Mutating a nanobody against an Acinetobacter DUF2290 domain-containing protein

Target, the DUF2290 domain-containing protein: MPLTPSDIINEIRAIDELFFKNSLIDKYNSYSLKEHPENKTEICISSCKDISFTLSSMSYKDLYDESYKRNLFNYLMLDGAIIQLNYLFNKNKIYKHRLAYLPNPNMEAFQHEPDIYIEQPMYAEIIEPSIVPVPIRFDYDETAFEEFNHPKSHLTLGQYKNCRIATSSPVSPLVFIDFVLRSFYNTAYKSYNQGIRYPKRFFEPTITEGEKSFLHMNMIR

Starting binder, a nanobody numbered sequentially along its chain: EVQLVESGGGVVQPGGSLRLSCAASGFTGSWRMMYWYRQAAGIERELIAAITRSGYTYYVDSVKGRFTISRDNSENTMYLQMNSLRAEDTGLYYCARVPLKAIFSGNLEDYTSWGQGTLVTVSS

Predicted starting complex, target first:
């Protein structure tokens, strides 16, 4: 059975509980459910603010700072990383999503000054000098599809304009958060990953047979 | 050493209100998360409300809209305002706090300070 808006909401609620119960976040904005004309349902950051300022002409630092100032996040992690979850459905069928992990551009301060954590509690406890913060985004967009150049579902690394690594399907909130925790907060992940429930329902594959011939990300299934 | 003391529990009729307090002593640092948990007889403790260092709140569905977690602006005191109480709200209420310095580990309870609890009984 494909994922519905209700399934996405249930996954977000599970993430809220996980993050609060394990002390992983500092700031939080509840999701909003917005009905649009023509049977479109949007699950977005509270108030569903316009995020068009994410245009490629803005530097990453400016993008992060503006997102922070305008509270454009579902979660602000303790290290200052921003997490954004947006989904748009057309009559229970996924139409678009944008899932972003926007690390704090000042992460070097944590890595070289461990005592900053004590005086600036928004920074993460985990300090490793070799870490280079890399923004990532999982996008789904049926309307922009162009086989090979713009897969319907893809990963973008580091704000590179033409970086679109095909993924086999759209990504659910729990799959995305599991990826973020396992990849960027591994010590914490090992501490509580047994409490994460993965969905039994998955988005249908959207990758083309041609796109499978290149290096791509395969989702659960 | 940190000591947490809950107060404000008691016996109340359904539909009534109580305000619980949690006072901390002996702590000189910052907290990154403060919690209220509830334990009914024969059941494990359950999280009911949380507040972050920046003042953001979380509630489980069973208490959302009826309970409000808050804290003193400058102090180590946290509150739980409990309205529209129901028989199923009966239980031992604990406050809990995680210090800002806590490092992620396999057992969050090792870093969590707990109070001894205050009893709330909702009965007609």
């Amino acid at each position: 059975m494909p994922l519905t808006p209700s399934d996405i909401i249930n996954e977000i609620r599970a993430i809220d509980e996980l993050f609060f119960k394990n002390s992983l976040i500092d700031k939080y904005n509840s999701y909003s459910l917005k009905e649009h004309p023509e049977n479109k349902t949007e699950i977005c950051i509270s108030s569903c603010k316009d995020i068009s300022f994410t245009l490629s002409s803005m530097s990453y630092k400016d993008l992060y700072d503006e997102s922070y100032k305008r509270n454009l996040f579902n979660y602000l992690m303790l290290d200052g990383a921003i997490i954004q979850l947006n989904y748009l459905f057309n009559k229970n069928k996924i139409y678009k999503h944008r899932l972003a992990y926007l690390p704090n551009p000042n992460m070097e301060a944590f890595q070289h000054e461990p005592d900053i954590y004590i005086e600036q509690p928004m920074y993460a406890e985990i300090i490793e000098p070799s870490i280079v913060p890399v923004p990532i985004r999982f996008d789904y967009d049926e309307t922009a599809f162009e086989e090979f150049n713009h897969p319907k579902s893809h990963l973008t690394l580091g704000q590179y304009k033409n970086c679109r690594i095909a993924t086999s399907s759209p990504v659910s909130p729990l799959v995305f958060i599991d990826f973020v925790l396992r990849s960027f907060y591994n010590t914490a992940y090992k501490s509580y990953n047994q409490g994460i429930r993965y969905p039994k329902r998955f988005f249908e594959p959207t990758i083309t047979e041609g796109e499978k011939s290149f290096l791509h990300m395969n989702m659960i299934r | 050493e940190v000591q947490l003391v809950e107060s404000g529990g008691g016996v109340v009729q359904p539909g009534g209100s109580l305000r619980l307090s949690c006072a901390a002593s002996g702590f000189t640092g910052s907290w990154r998360m403060m919690y209220w948990y509830r334990q009914a007889a024969g059941i494990e403790r359950e999280l009911i409300a949380a507040i972050t260092r920046s003042g953001y709140t979380y509630y489980v569905d069973s208490v959302k809209g009826r309970f409000t977690i808050s804290r003193d602006n400058s102090e180590n005191t946290m509150y739980l305002q409990m309205n529209s109480l129901r028989a199923e709200d009966t239980g031992l209420y604990y406050c809990a706090r995680v210090p800002l310095k806590a490092i992620f580990s396999g057992n969050l309870e090792d870093y969590t300070s707990w109070g001894q609890g205050t009893l709330v009984t909702v009965s007609s």

Every structure and every effect on binding described here comes from computation, not experiment.

1. Q: Give me a call on the binder mutation Y56S: keep, cut, or indifferent? A: Keep; predicted binding improves, and this variant becomes the incumbent. In CDR2, Ser56 rests against target Lys27 and Tyr28 as the tyrosine does, and adds a hydrogen bond to the Tyr28 backbone. Binder Ser54 gains one to the backbone of target Asp26, and binder Phe104 meets target Gln120. A small polar side chain may fit this target strand more closely.

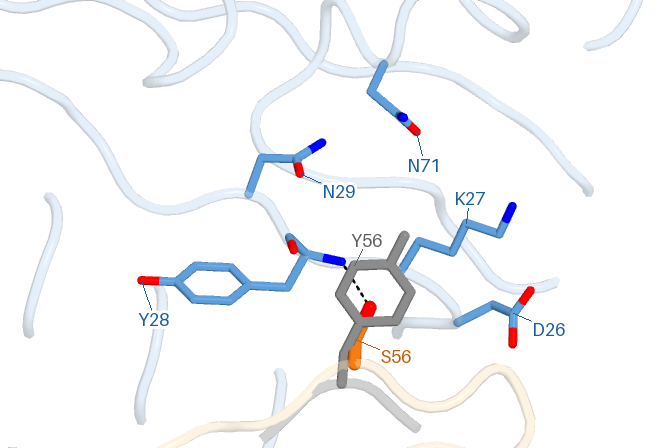
Y56S near target Asp26, Lys27 and Tyr28, with the old side chain gray, the new one orange and target residues blue. The close-ups each come from a single predicted structure, whose polar contacts are dashed; the text goes by what most predictions agree on, which may be fewer bonds.

2. Q: True or false: R32H/A50W is predicted to outperform the incumbent in binding. A: False, it is expected to underperform badly. In the incumbent, CDR1 Arg32 hydrogen-bonds to target Gln120 and the Ser23 backbone and lies against Leu78, while CDR2 Ala50 grazes target Phe20. The variant cannot be placed reliably. Histidine may be too short or tryptophan too bulky, but their effects cannot be separated.

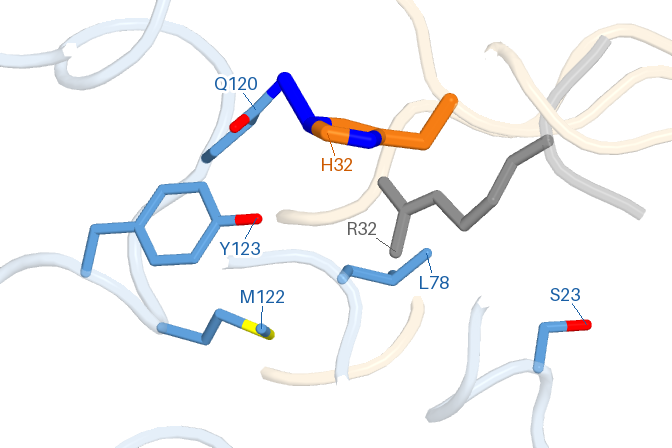
R32H near target Ser23, Leu78 and Gln120.

3. Q: Is predicted binding lost with G106I? A: Yes, modelled binding declines. CDR3 Gly106 only brushes target Ser191, whereas isoleucine packs against it and forms a backbone-to-backbone hydrogen bond. Binder Phe104 trades target Gln120 for Ala188, and new hydrogen bonds appear elsewhere. These apparent gains do not explain the decline.

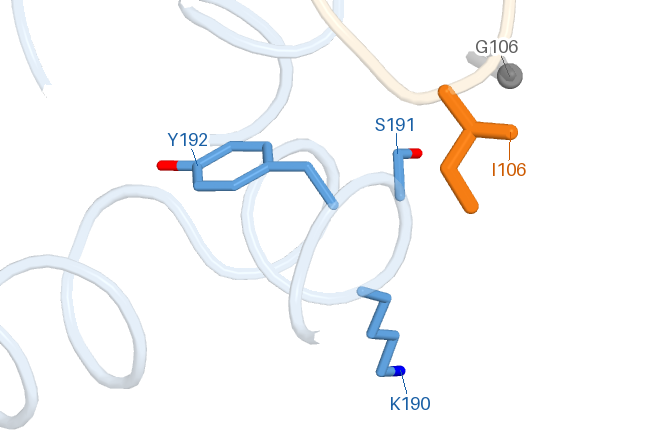
G106I near target Lys190, Ser191 and Tyr192.

4. Q: Tell me whether K101S/I103P/D110E affects predicted binding. A: It seems to: computed binding improves, and all three CDR3 mutations carry forward. Binder Lys101 and Ile103 lean on target Asp115 and Glu119, respectively; their replacements only skim the area around target Met122. Binder position 110 has no lasting contact either way. The binder shifts, bringing its Phe104 against target Leu78 and Ile126 and its Ser105 against target Thr187. The new hydrophobic packing may supply the gain, though no single mutation can claim it.

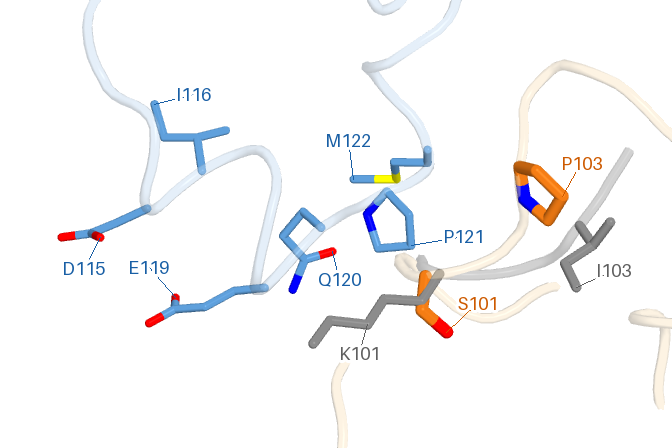
K101S/I103P near target Asp115, Glu119, Gln120 and Met122.

5. Q: Keep, cut, or indifferent on T52L/S101E/S105D? A: Cut; predicted binding worsens sharply. In CDR2, Leu52 still touches target Phe20 but lacks threonine's hydrogen bond to the target's Asp26 backbone. In CDR3, Glu101 finds no steady partner, and Asp105 gives up serine's hydrogen bonds to target Glu125. The binder moves, and its Ser54 and Gly106 lose backbone hydrogen bonds. Lost hydroxyls and added negative charge near an acidic residue could both contribute.

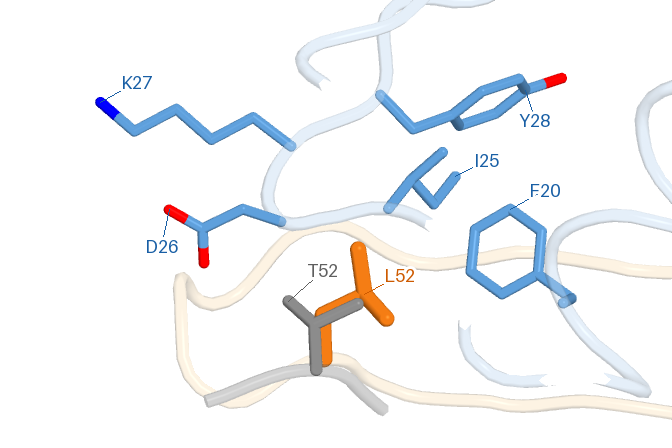
T52L near target Phe20, Ile25, Asp26 and Lys27.

6. Q: True or false: R32Y is expected to bind better than the incumbent. A: False, it is predicted to bind far worse. Binder Tyr32 stays against target Leu78 but loses arginine's hydrogen bond to target Ser23. CDR3 also lets go of target Ile126 and Thr187, although contacts form elsewhere. Arginine's flexible stem and polar tip seem to suit this spot better than a rigid ring.

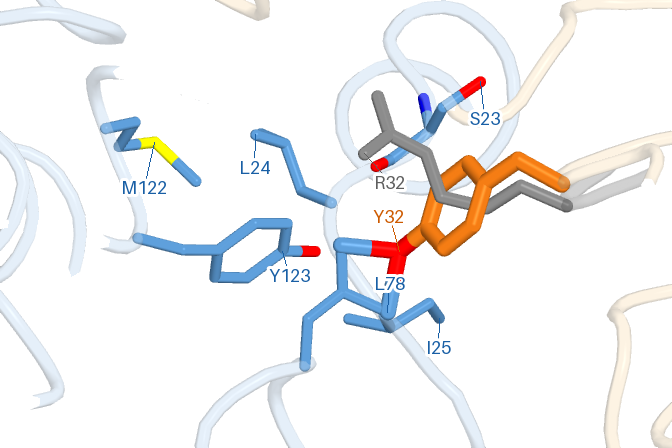
R32Y near target Ser23, Leu24 and Leu78.

7. Q: Does A102W cost any predicted binding? A: Yes, computed binding declines. CDR3 Ala102 lightly touches target Met122, while tryptophan finds no stable contact. The binder repositions, losing packing with target Ile126 and Thr187 and a hydrogen bond to target Ser191. The large ring apparently disturbs its loop and offers nothing in return.

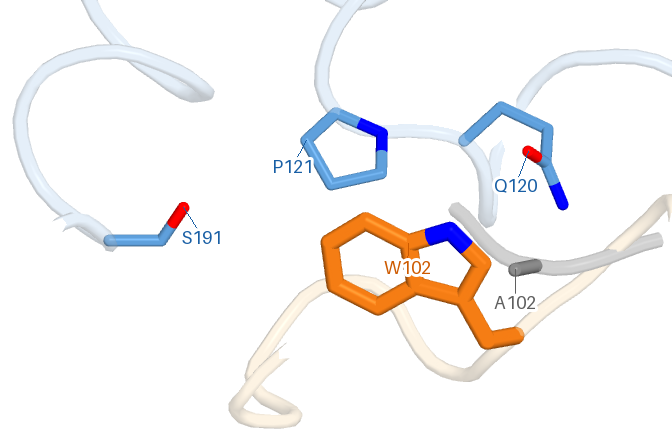
A102W near target Gln120, Pro121 and Ser191.

8. Q: Tell me whether Y35N/T52A/Y58E changes modelled binding. A: It seems to: predicted binding weakens greatly. In the incumbent, Tyr35 of CDR1 hydrogen-bonds to the target backbone at Phe20 and Lys21, and Thr52 does so at Asp26. Tyr58 of CDR2 covers target Asp16, Glu17 and Phe20. The variant has no trustworthy pose. Shorter side chains may miss the backbone, and glutamate may be repelled by the acidic pair.

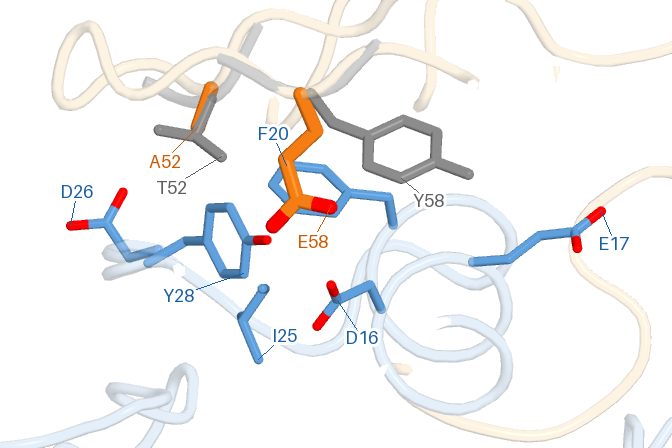
T52A/Y58E laid onto the earlier design's pose, near target Asp16, Glu17, Phe20 and Asp26.

9. Q: Give me a call on S54V/Y58L/S105E: keep, cut, or indifferent? A: Cut; modelled binding is much worse. Binder Val54 loses serine's hydrogen bonds to target Asp26, binder Leu58 no longer reaches target Glu17, and binder Glu105 puts a negative charge beside target Glu125. Any of these could hurt, and a new salt bridge from binder Arg53 to target Asp26 does not compensate.

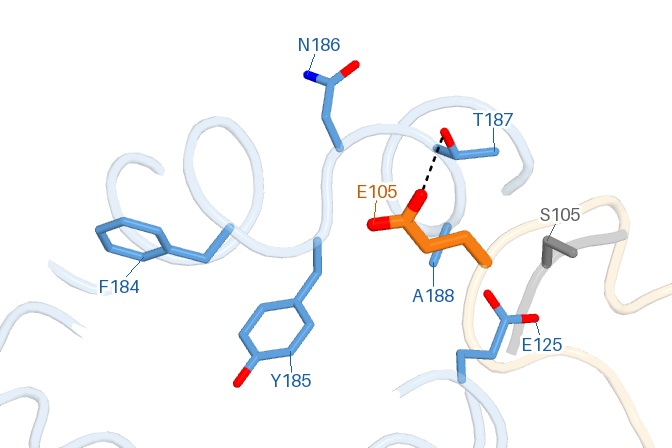
S105E near target Glu125 and Thr187.

10. Q: True or false: M33Q/L100A would beat the incumbent in predicted binding. A: True, it is computed to bind better and becomes the incumbent. In CDR1, Gln33 keeps methionine's packing against target Phe20 and Ser23 while adding hydrogen bonds to Ser23 and the Phe20 backbone. In CDR3, Ala100 gives up leucine's contact with target Met122. Binder Arg32 and Ser54 also gain hydrogen bonds. A polar amide on a similarly sized side chain plausibly helps, but neither mutation is tested alone.

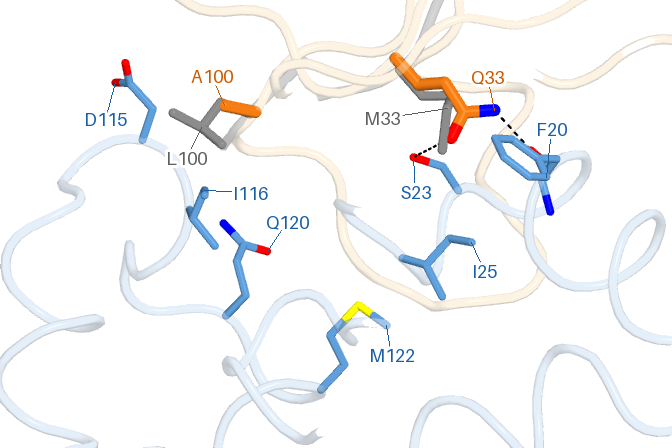
M33Q/L100A near target Phe20, Ser23, Ile116 and Met122.

11. Q: Is modelled binding lost with S54R/S56Y? A: Yes, predicted binding drops steeply. The incumbent's two CDR2 serines hydrogen-bond along the target strand at Asp26 and Tyr28. With both enlarged, no dependable placement emerges. Restoring Tyr56 undoes an earlier gain, and arginine may add crowding, though its share is unknown.

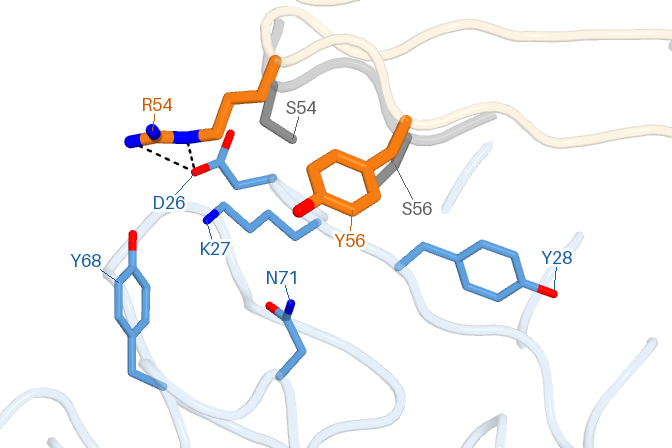
S54R/S56Y near target Asp26, Lys27 and Tyr28.

12. Q: Tell me whether Y58R affects computed binding. A: It seems to: predicted binding weakens severely. Binder Tyr58 lies across Asp16, Glu17 and Phe20 on a target helix. Arginine might look like a match for those acids, yet the variant cannot be positioned with confidence. This suggests that the ring's packing matters more here than opposite charge.

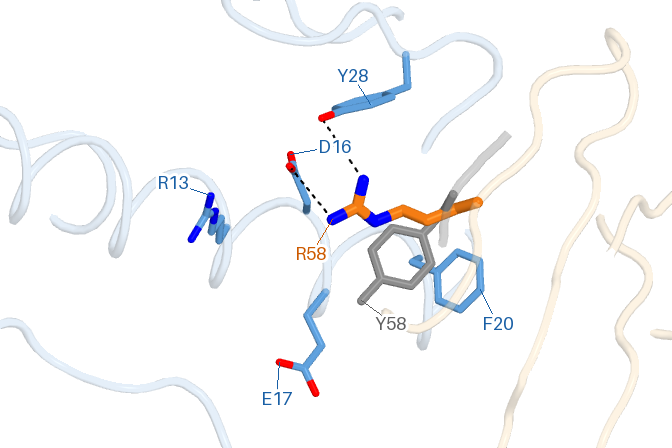
Y58R near target Arg13, Asp16, Glu17 and Phe20.

13. Q: What is your call on Y35F/R53N/S54R: keep, cut, or indifferent? A: Cut; computed binding worsens. Lacking a hydroxyl, binder Phe35 loses the hydrogen bonds to the target backbone at Phe20 and Lys21. Binder position 53 goes from marginal contact to nothing steady. Binder Arg54 exchanges serine's hydrogen bonds with target Asp26 for a salt bridge and bonds to target Tyr68, but sits near the target's positive Lys27. The losses probably outweigh these additions.

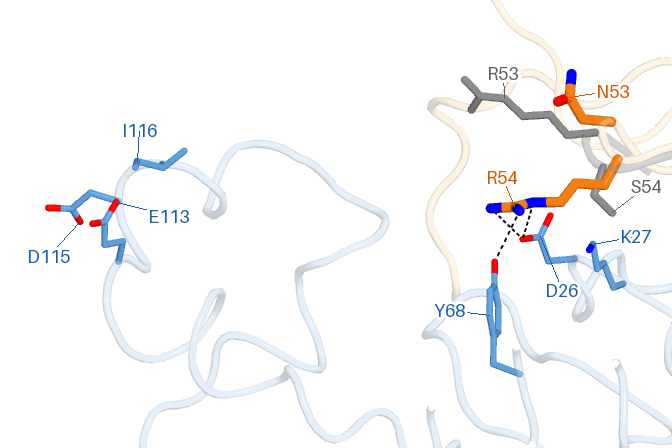
R53N/S54R near target Asp26, Lys27, Tyr68 and Glu113.

14. Q: True or false: S54K/S105L is predicted to outperform the incumbent. A: False, its expected binding is far weaker. Binder Leu105 gains packing against target Asn22, Leu24, Ala188, Tyr189 and Tyr192, and binder Arg53 forms a salt bridge with target Asp26. However, binder Lys54 lacks serine's hydrogen bonds to that aspartate, and binder Gln33 loses its bond to target Ser23. Extra contact appears to be a poor substitute for these polar links.

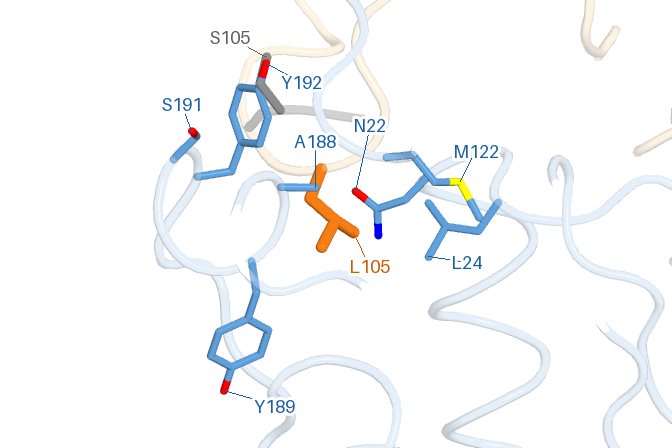
S105L near target Asn22, Leu24, Ala188, Tyr189 and Tyr192.

15. Q: Is predicted binding lost with A100K/G106V? A: Yes, modelled binding falls a long way. Both CDR3 positions are peripheral in the incumbent; afterward, Lys100 has no settled partner and Val106 only brushes target Lys21 through Ser23. Nearby, binder Arg32 and Tyr35 lose hydrogen bonds to the target backbone, and binder Leu108 leaves target Asn22. The harm may therefore be indirect, through a reshaped loop.

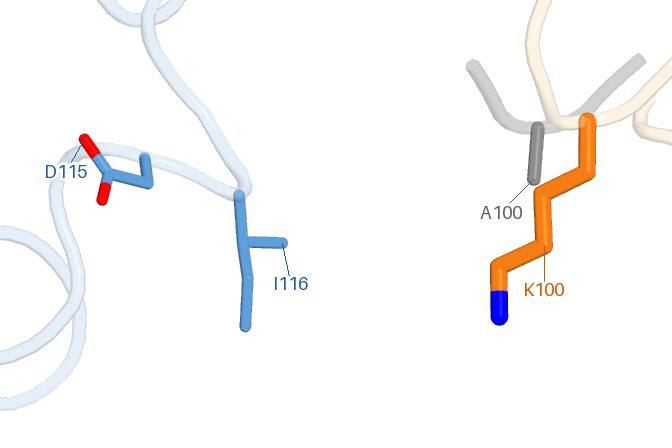
A100K near target Asp115 and Ile116.

16. Q: Tell me whether Y58I alters predicted binding. A: It seems to: computed binding becomes much weaker. Binder Ile58 still meets target Asp16 and Phe20 but misses Glu17, as leucine does in variant 9. Binder Arg32 also loses its bond to the target's Ser23 backbone. A branched aliphatic side chain apparently cannot span this helix face as tyrosine does.

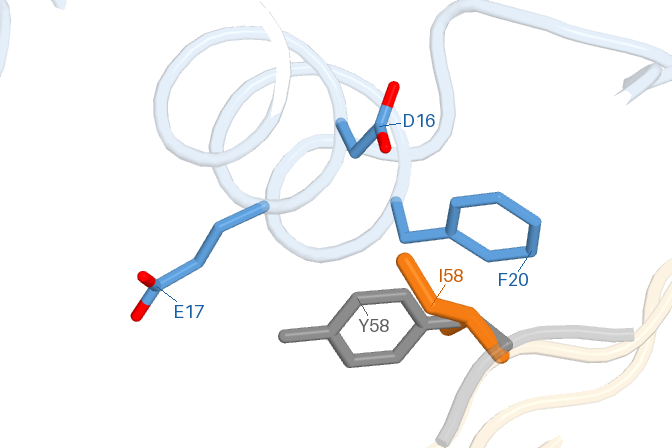
Y58I near target Asp16, Glu17 and Phe20.

The overall best is variant 10, which carries M33Q/Y56S/L100A/K101S/I103P/D110E. It is predicted to bind far better than the starting design, with a confidently modelled interface.

Final binder: EVQLVESGGGVVQPGGSLRLSCAASGFTGSWRQMYWYRQAAGIERELIAAITRSGSTYYVDSVKGRFTISRDNSENTMYLQMNSLRAEDTGLYYCARVPASAPFSGNLEEYTSWGQGTLVTVSS

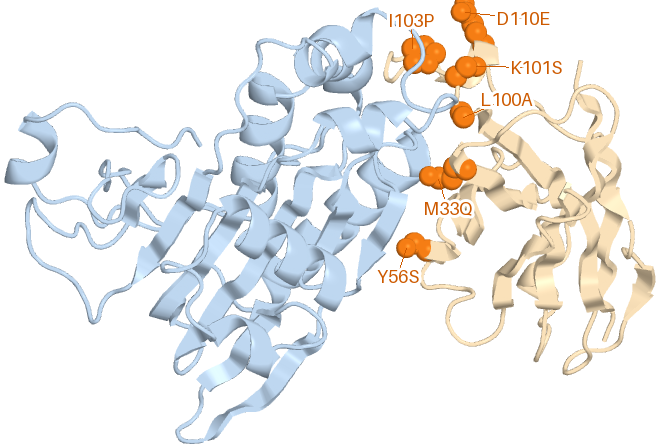
The final complex, with the target pale blue, the binder pale orange and side chains that differ from the start as orange spheres.

The predictions favor a binder that combines packing around target Phe20 with hydrogen bonds to the nearby backbone. In CDR1, that means long polar side chains, Arg32 and Gln33, facing target Ser23, and the hydroxyl-bearing Tyr35 facing target Phe20 and Lys21. In CDR2, it means small hydroxyl residues, Thr52, Ser54 and Ser56, along the target's Asp26 to Tyr28 strand, and aromatic Tyr58 across the helix. Single mutations support the choices at binder positions 32, 56 and 58; the others are inferred from contacts and combined mutations.

In CDR3, the favored design sets hydrophobic Phe104 against target Leu24, Leu78, Tyr123 and Tyr185, Pro103 against target Met122, and Leu108 against target Asn22 and Ser23. The predictions argue against enlarging binder Ala102 or Gly106 and, less directly, against placing an acid at binder position 105 or trading the hydrogen bonds of binder Ser54 for bulk or charge.